# Fitting a Minibinder to a TetR/AcrR Family Regulator

The binder covers a mostly helical, largely hydrophobic surface on a TetR/AcrR family transcriptional regulator from Actinomycetes. All structures and effects on binding here are a prediction model's presumably reasonable guesses, not measurements.

Target sequence: MAIAQTPHTRNTERTRRAVLDATARALATHGGGVTLVSIAEEAGVSKGGLLHHYPTRSVLLLAVATDALERFREEVMRFLDLSENHPGKVLRAYVRALCGGSAEAMNFFAHSGLWNSVHMVPGVAEATRADAEQWADAFAQDGLHPDCILVVQYAAEGMATAAHYDPSITADRLAHTRELLIALTNRNAP

Starting binder: MAEALARLRKMLRAMRRVVRRWFRSSDDDDDDDDENRRRYKLVLELAFYGIFRQVLNQFFFGGQ

Modelled complex:
């Protein structure tokens, strides 16, 4: 029997989303000094409601880090071109997202305030390492030479990073870099 | 600290070799050589920025 989500279940999911979003914003803006009370207030939930979902600061911060990793991957995957029939489909999606295609994906590399705040939290290092391994596996399974993956991946990440700090990086520069890196993935094809 | 710097140096050397190989032999035309030099520098600089961010995160925020 297909039962629609109850009002309680929908409210629970909205509360989780609101708390995670408020926490990520607060960490990016203010760093690790934010309190659970201030986060609950910004999220529009009671402190008790927040604690129901995230009983401790560490649990909340780990969930925020995990959510950020998940959302970045989801955003990059929106840039897959399923019509492509040659190696490198995932890496090209990565390049498209990071080289001007997605402000959300590019901001992942700009939010050092978030990562400064969560790096010591139990479980975050493990989650980050597991995420990096998932990316490495995805690129490797996509049929590209390891040297191509090495160069193109880090160059795309470098562009997203540089665009945050260097106002001379225009939309034209981002597009040029995107085209160049995509062309490099095609040189590794048979 | 010393191990991380050695790993960084090794990665930079590998990247320089790969990028040089990609742009070294595309054409003998002078215009193509100048454009390939620009592309070489752009790709290398960007890859360096990406590695540097990764190393900084490991030194200051994760140490893994």
């Amino acid at each position: 029997m297909a039962i629609a989500q109850t009002p309680h279940t929908r409210n629970t999911e909205r509360t989780r989303r609101a708390v995670l979003d408020a926490t990520a914003r607060a960490l990016a803006t203010h760093g690790g000094g934010v309190t659970l009370v201030s986060i609950a207030e910004e999220a529009g939930v009671s402190k008790g409601g927040l604690l129901h979902h995230y009983p401790t600061r560490s649990v909340l911060l780990l969930a925020v880090a995990t959510d950020a990793l998940e959302r970045f991957r989801e955003e990059v995957m929106r840039f897959l071109d399923l019509s492509e029939n040659h190696p490198g489909k995932v890496l090209r999606a990565y390049v498209r997202a990071l080289c001007g295609g997605s402000a959300e994906a590019m901001n992942f590399f700009a939010h050092s305030g978030l990562w400064n705040s969560v790096h010591m939290v139990p479980g975050v290092a493990e989650a980050t390492r597991a995420d990096a391994e998932q990316w490495a596996d995805a690129f490797a399974q996509d049929g590209l030479h390891p040297d191509c993956i090495l160069v193109v991946q880090y160059a795309a990440e470098g562009m997203a990073t540089a665009a945050h700090y260097d106002p001379s990086i225009t939309a034209d520069r981002l597009a040029h870099t995107r085209e160049l890196l995509i062309a490099l993935t095609n040189r590794n094809a048979p | 600290m010393a191990e991380a710097l050695a790993r960084l140096r090794k990665m930079l050397r590998a990247m320089r070799r790969v990028v040089r190989r990609w742009f070294r032999s595309s054409d003998d035309d002078d215009d193509d050589d100048d454009e390939n030099r620009r592309r070489y520098k752009l790709v290398l600089e960007l890859a360096f920025y990406g590695i540097f961010r990764q190393v900084l995160n490991q030194f200051f925020f994760g140490g893994q």

The binder has 64 residues and two helices, so residues numbered above 100 belong to the target. Each variant is made from, and compared with, the parent, meaning the best design so far.

## 1. Position 51

Problem: I51, in the binder's second helix, rests against target Y154. What does I to L at position 51 do?

Solution: Predicted binding is stronger, and this variant becomes the parent. Leucine still touches Y154, while binder R53 gains a hydrogen bond to T161. Moving the side chain's branch point may seat the helix better.

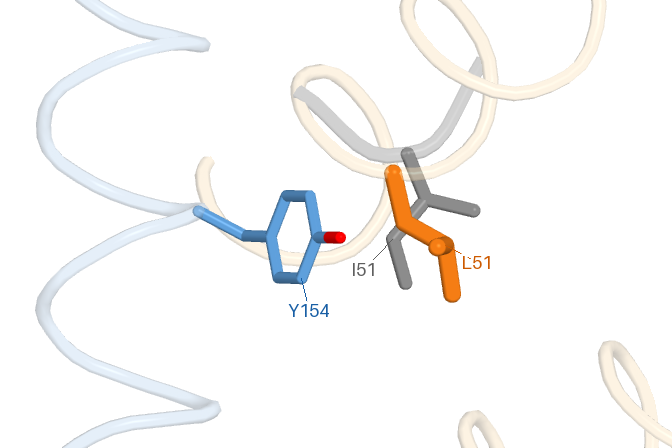
I to L at position 51 beside Y154, with the old side chain gray, the new one orange and target residues blue. Only one of the repeated predictions is pictured each time, with dashes for its possible hydrogen bonds; the description keeps to bonds found in a majority of the models.

## 2. Position 64

Problem: The parent's terminal Q64 has no lasting target contact. Does Q to N at position 64 matter?

Solution: Predicted binding is essentially unchanged, so the parent stays. Asparagine also finds no steady partner, which probably explains why.

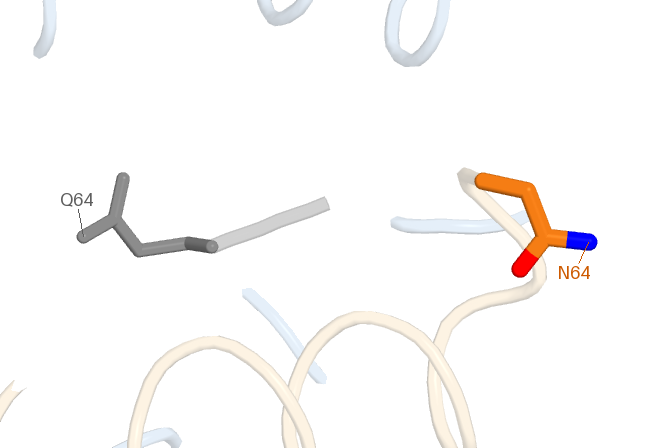
Q to N at position 64, with the old binder overlaid on the new pose and no target residue close enough to draw.

## 3. Position 15

Problem: M15, in the first helix, touches L150, V151 and Y154. What follows from M to F at position 15?

Solution: The modelled interaction gets much weaker, and the mutation is dropped. Phenylalanine keeps L150 and V151, but the binder shifts and its W22 loses C148 and A189. The rigid ring is probably too bulky here.

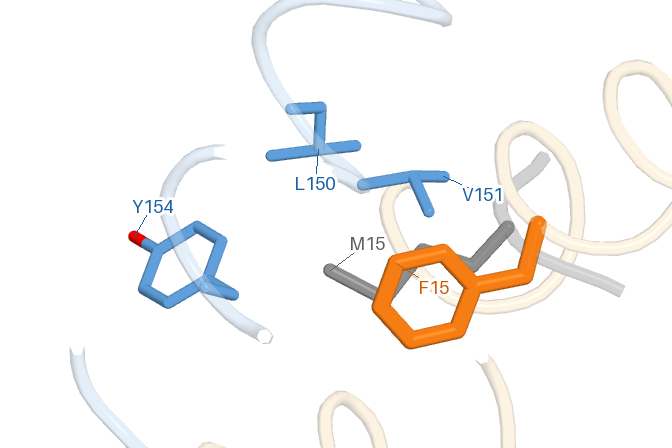
M to F at position 15, near L150, V151 and Y154.

## 4. Position 22

Problem: First-helix W22 lies against C148, V151, L184 and A189, with a backbone hydrogen bond to R187. How does W to A at position 22 fare?

Solution: It is predicted to diminish binding greatly and is discarded. Alanine retains only L184 and the hydrogen bond, and binder M15 and V19 also lose contacts. The large indole apparently anchors this helix.

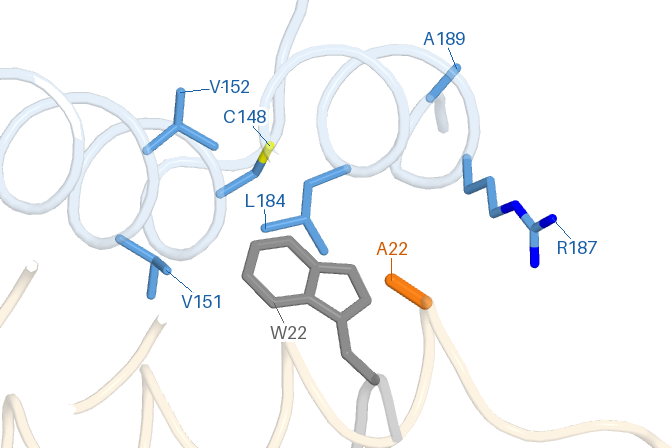
W to A at position 22, among C148, V151, L184, R187 and A189.

## 5. Positions 39, 46 and 47

Problem: In the second helix, R39 touches L180, L46 touches A155 and M159, and A47 touches V151 and A155. What happens with R to K at position 39, L to I at position 46 and A to G at position 47?

Solution: Predicted binding is far weaker, so the parent stands. The binder shifts, K39 and G47 lack steady contacts, and I46 trades M159 for L180 and L181. Glycine may loosen the helix, but no single mutation can be blamed.

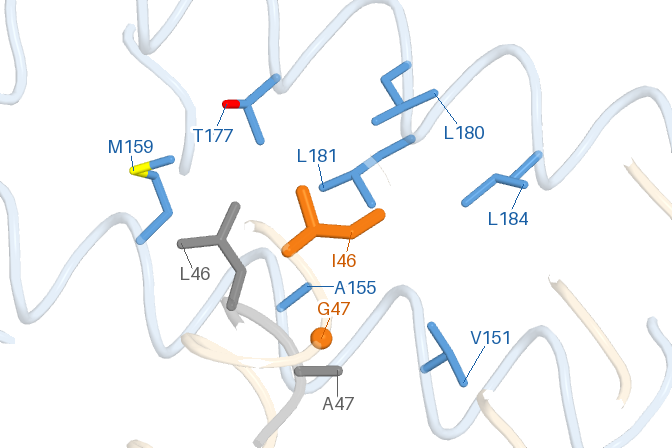
L to I at position 46 and A to G at position 47, near V151, A155, M159, L180 and L181.

## 6. Position 39

Problem: Binder R39 leans on L180. What does R to K at position 39 do alone?

Solution: It is predicted to boost binding and is kept. Lysine touches the same leucine, so the contacts leave the gain unexplained. The previous loss probably involved position 46, 47 or both.

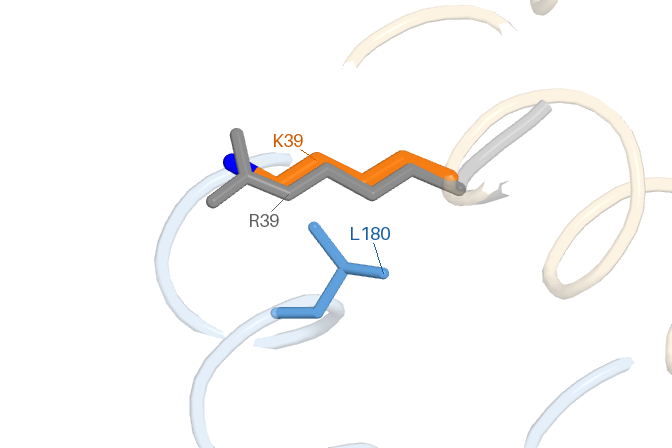
R to K at position 39, beside L180.

## 7. Position 57

Problem: Second-helix N57 makes no consistent target contact. What comes of N to F at position 57?

Solution: The modelled interaction stays about level, and the parent remains. The ring reaches W115, but that contact alone seems to add little.

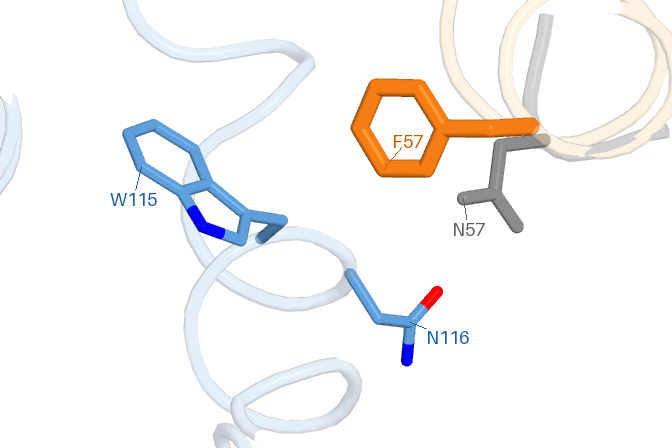
N to F at position 57, near W115 and N116.

## 8. Positions 57 and 60

Problem: Neither N57 nor its helix neighbour F60 steadily touches the target. What if N to F at position 57 accompanies F to M at position 60?

Solution: The modelled interaction gets stronger, and both mutations carry forward. F57 meets W115 and T128, M60 meets W115 and H119, and binder F61 gains V124, A125 and T128. Flexible methionine may let this hydrophobic cluster settle, though whether it needs F57 is untested.

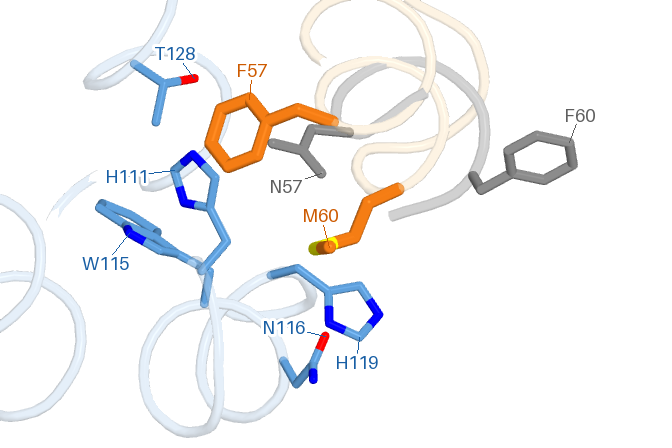
N to F at position 57 and F to M at position 60 near W115, H119 and T128, with the old binder overlaid on the new pose.

## 9. Positions 22 and 49

Problem: W22 contacts C148, V151 and L184, while second-helix Y49 covers G158, T161 and A162. What results from W to A at position 22 with Y to L at position 49?

Solution: Predicted binding is weaker, and neither is kept. A22 makes only a backbone hydrogen bond to R187, and L49 loses T161. Given variant 4, the missing indole is the likelier cause.

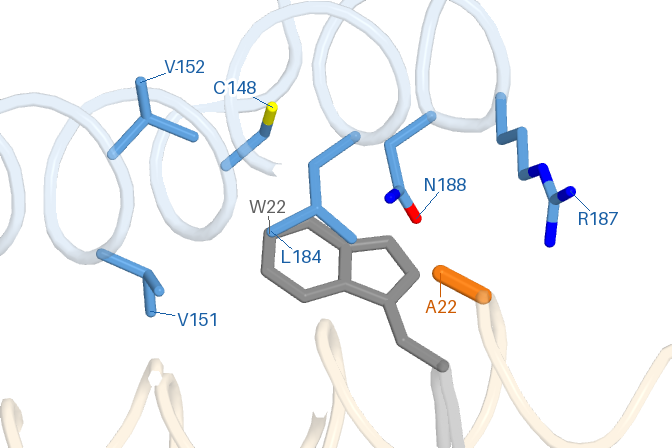
W to A at position 22, near C148, V151, L184 and R187.

## 10. Position 18

Problem: First-helix V18 sits against D147 and V151. How does V to L at position 18 turn out?

Solution: This mutation is predicted to diminish binding sharply and is rejected. Leucine touches V151 and L184, while binder M15 loses L150 and Y154, and V19 loses V151. The longer side chain probably pries its neighbours away.

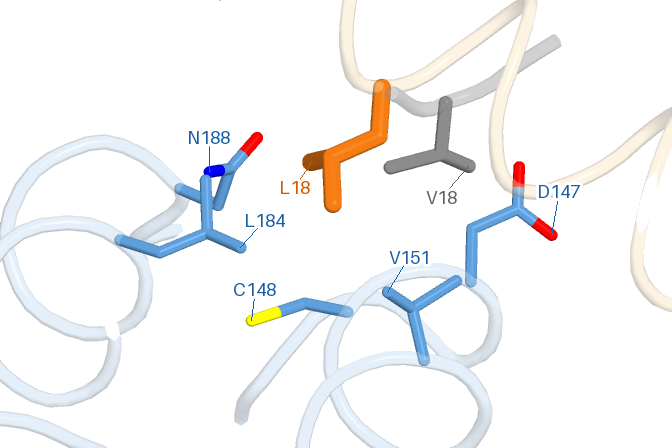
V to L at position 18, near D147, V151 and L184.

## 11. Positions 11 and 63

Problem: First-helix M11 touches Y154, and G63 in the tail has no regular partner. What do M to Q at position 11 and G to S at position 63 do?

Solution: Predicted binding hardly moves, leaving the parent in place. Q11 touches L150 instead and S63 stays free, suggesting that both positions are tolerant.

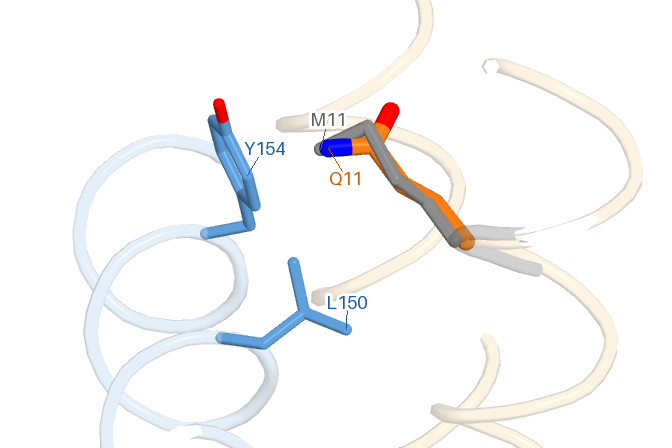
M to Q at position 11, near L150 and Y154.

## 12. Positions 14, 18 and 64

Problem: First-helix A14 grazes D147 and L150, V18 contacts D147 and V151, and Q64 is unengaged. What follows from A to T at position 14, V to T at position 18 and Q to N at position 64?

Solution: Together they are predicted to boost binding, and all join the parent. T14 settles against D147 and L150, T18 adds P190, and binder R17 forms a salt bridge with D147. N64 remains free. Small polar threonines may suit this charged edge, although neither is tested alone.

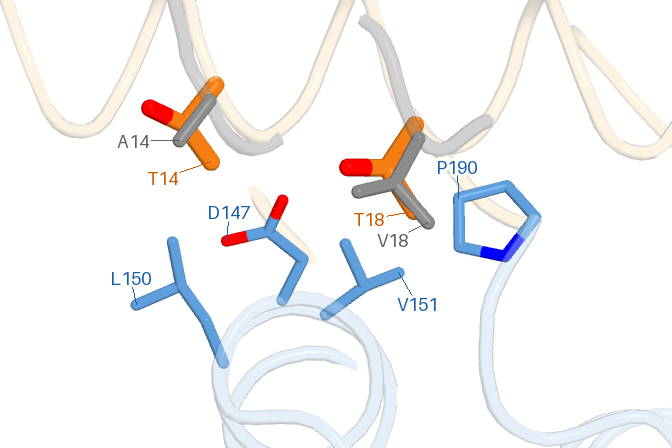
A to T at position 14 and V to T at position 18, near D147, L150, V151 and P190.

## 13. Position 39

Problem: Binder K39 rests on L180. What is the effect of K to W at position 39?

Solution: The modelled interaction gets weaker, so lysine stays. Tryptophan still touches L180, but binder R17 loses its salt bridge to D147. The extra bulk may subtly disturb how the helices sit.

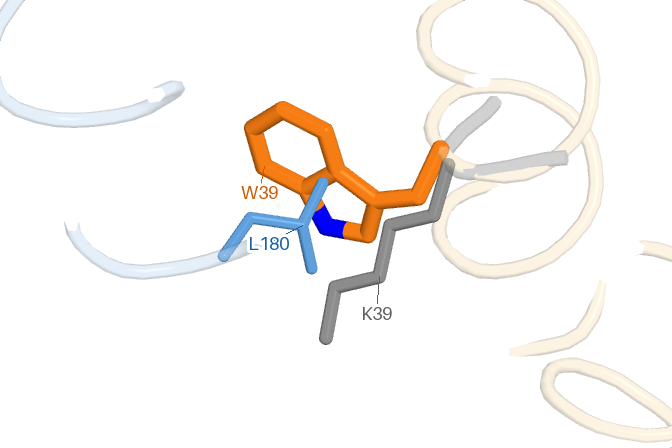
K to W at position 39, beside L180.

## 14. Positions 47 and 60

Problem: Binder A47 faces A155, and M60 contacts W115, N116 and H119. How do A to R at position 47 and M to F at position 60 fare?

Solution: Predicted binding is much weaker, and both are dropped. The binder cannot be placed reliably, so its contacts are unknown. Arginine may crowd a tight hydrophobic spot, or phenylalanine may undo the gain of variant 8.

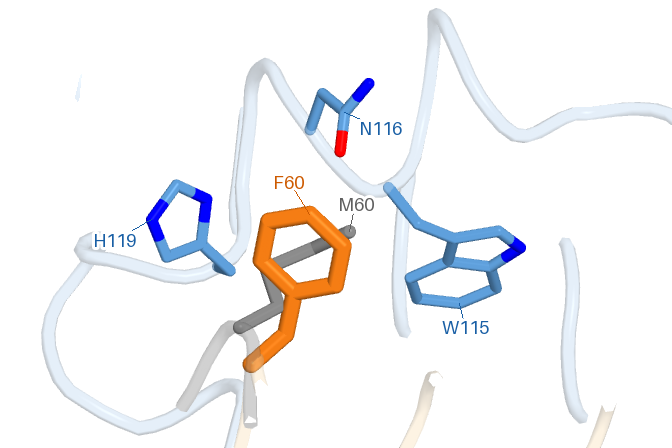
M to F at position 60, near W115, N116 and H119.

## 15. Positions 15, 49 and 61

Problem: M15 touches L150, V151 and Y154; Y49 touches G158, T161 and A162; second-helix F61 touches H119, V124, A125 and T128. What happens with M to V at position 15, Y to L at position 49 and F to M at position 61?

Solution: The modelled interaction is about as strong, and the parent is retained. V15 loses Y154, L49 keeps tyrosine's partners, and M61 exchanges T128 for W115. Smaller hydrophobic residues seem acceptable, though opposing effects could cancel.

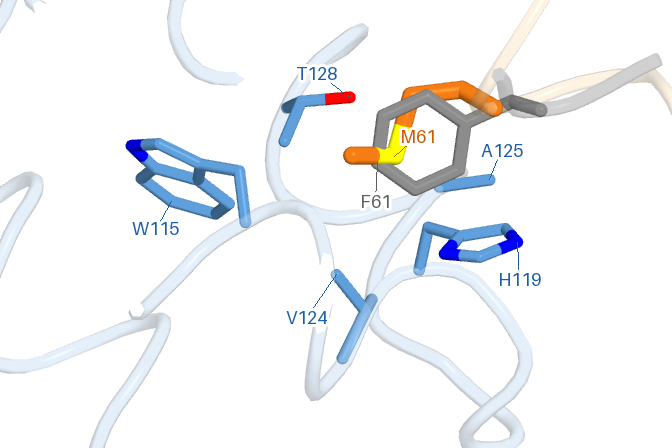
F to M at position 61, among W115, H119, V124, A125 and T128.

## 16. Position 51

Problem: Binder L51 lies against Y154. What does L to Q at position 51 bring?

Solution: Predicted binding is weaker, so leucine remains. Glutamine keeps the contact and adds a hydrogen bond to Y154, but binder R17 loses its salt bridge. The new bond may not repay the cost of taking an amide out of water.

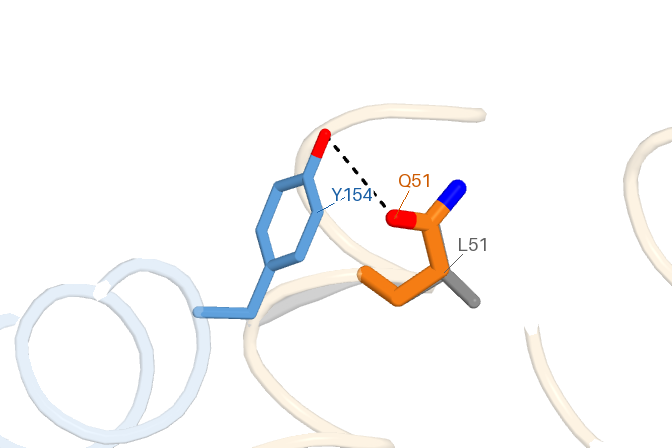
L to Q at position 51, beside Y154.

## 17. Positions 23, 43 and 61

Problem: First-helix F23 and second-helix V43 share L180 and L184, with V43 also reaching L181. F61 contacts H119, V124, A125 and T128. What comes of F to I at position 23, V to A at position 43 and F to L at position 61?

Solution: The modelled interaction gets far weaker, and the variant is set aside. No trustworthy bound arrangement emerges. Shrinking three hydrophobic side chains probably removes too much packing, but their separate roles are unresolved.

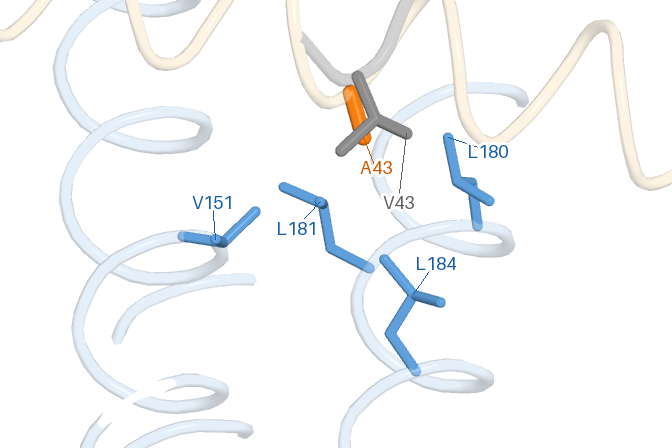
V to A at position 43, near V151, L180, L181 and L184.

## What the target wants

The best design is variant 12, with predicted binding far stronger than the starting binder's and a confidently modelled interface. Its new residues are T14, T18, K39, L51, F57, M60 and N64.

Final binder: MAEALARLRKMLRTMRRTVRRWFRSSDDDDDDDDENRRKYKLVLELAFYGLFRQVLFQFMFGGN

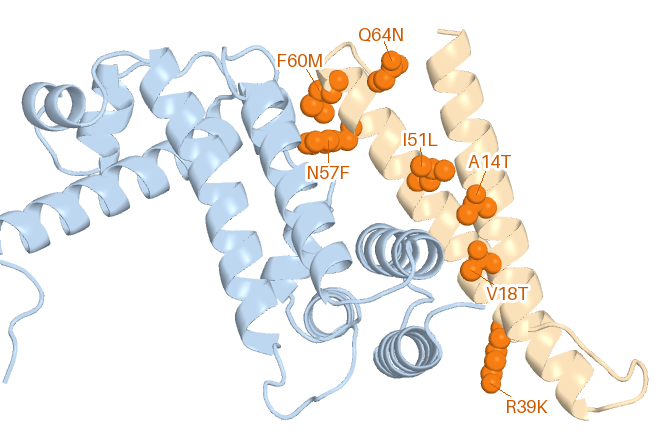
The final complex, with the target pale blue, the binder pale orange and side chains that differ from the start as orange spheres.

On the binder's first helix, the predictions favor tryptophan at 22 against C148, V151 and L184, and a nonaromatic hydrophobic residue at 15. Near D147, they favor compact threonines at 14 and 18, alongside the salt bridge from R17.

On the second helix, they favor lysine at 39, leucine at 51 against Y154, and a hydrophobic cluster of F57, M60 and F61 around W115, H119 and T128. Binder F23, V43, L46 and the small A47 also appear worth preserving, though that evidence comes only from combined mutations.

The predictions argue against cutting W22 down to alanine, adding bulk at 15, 18 or 39, and making position 51 polar, even when that adds a hydrogen bond.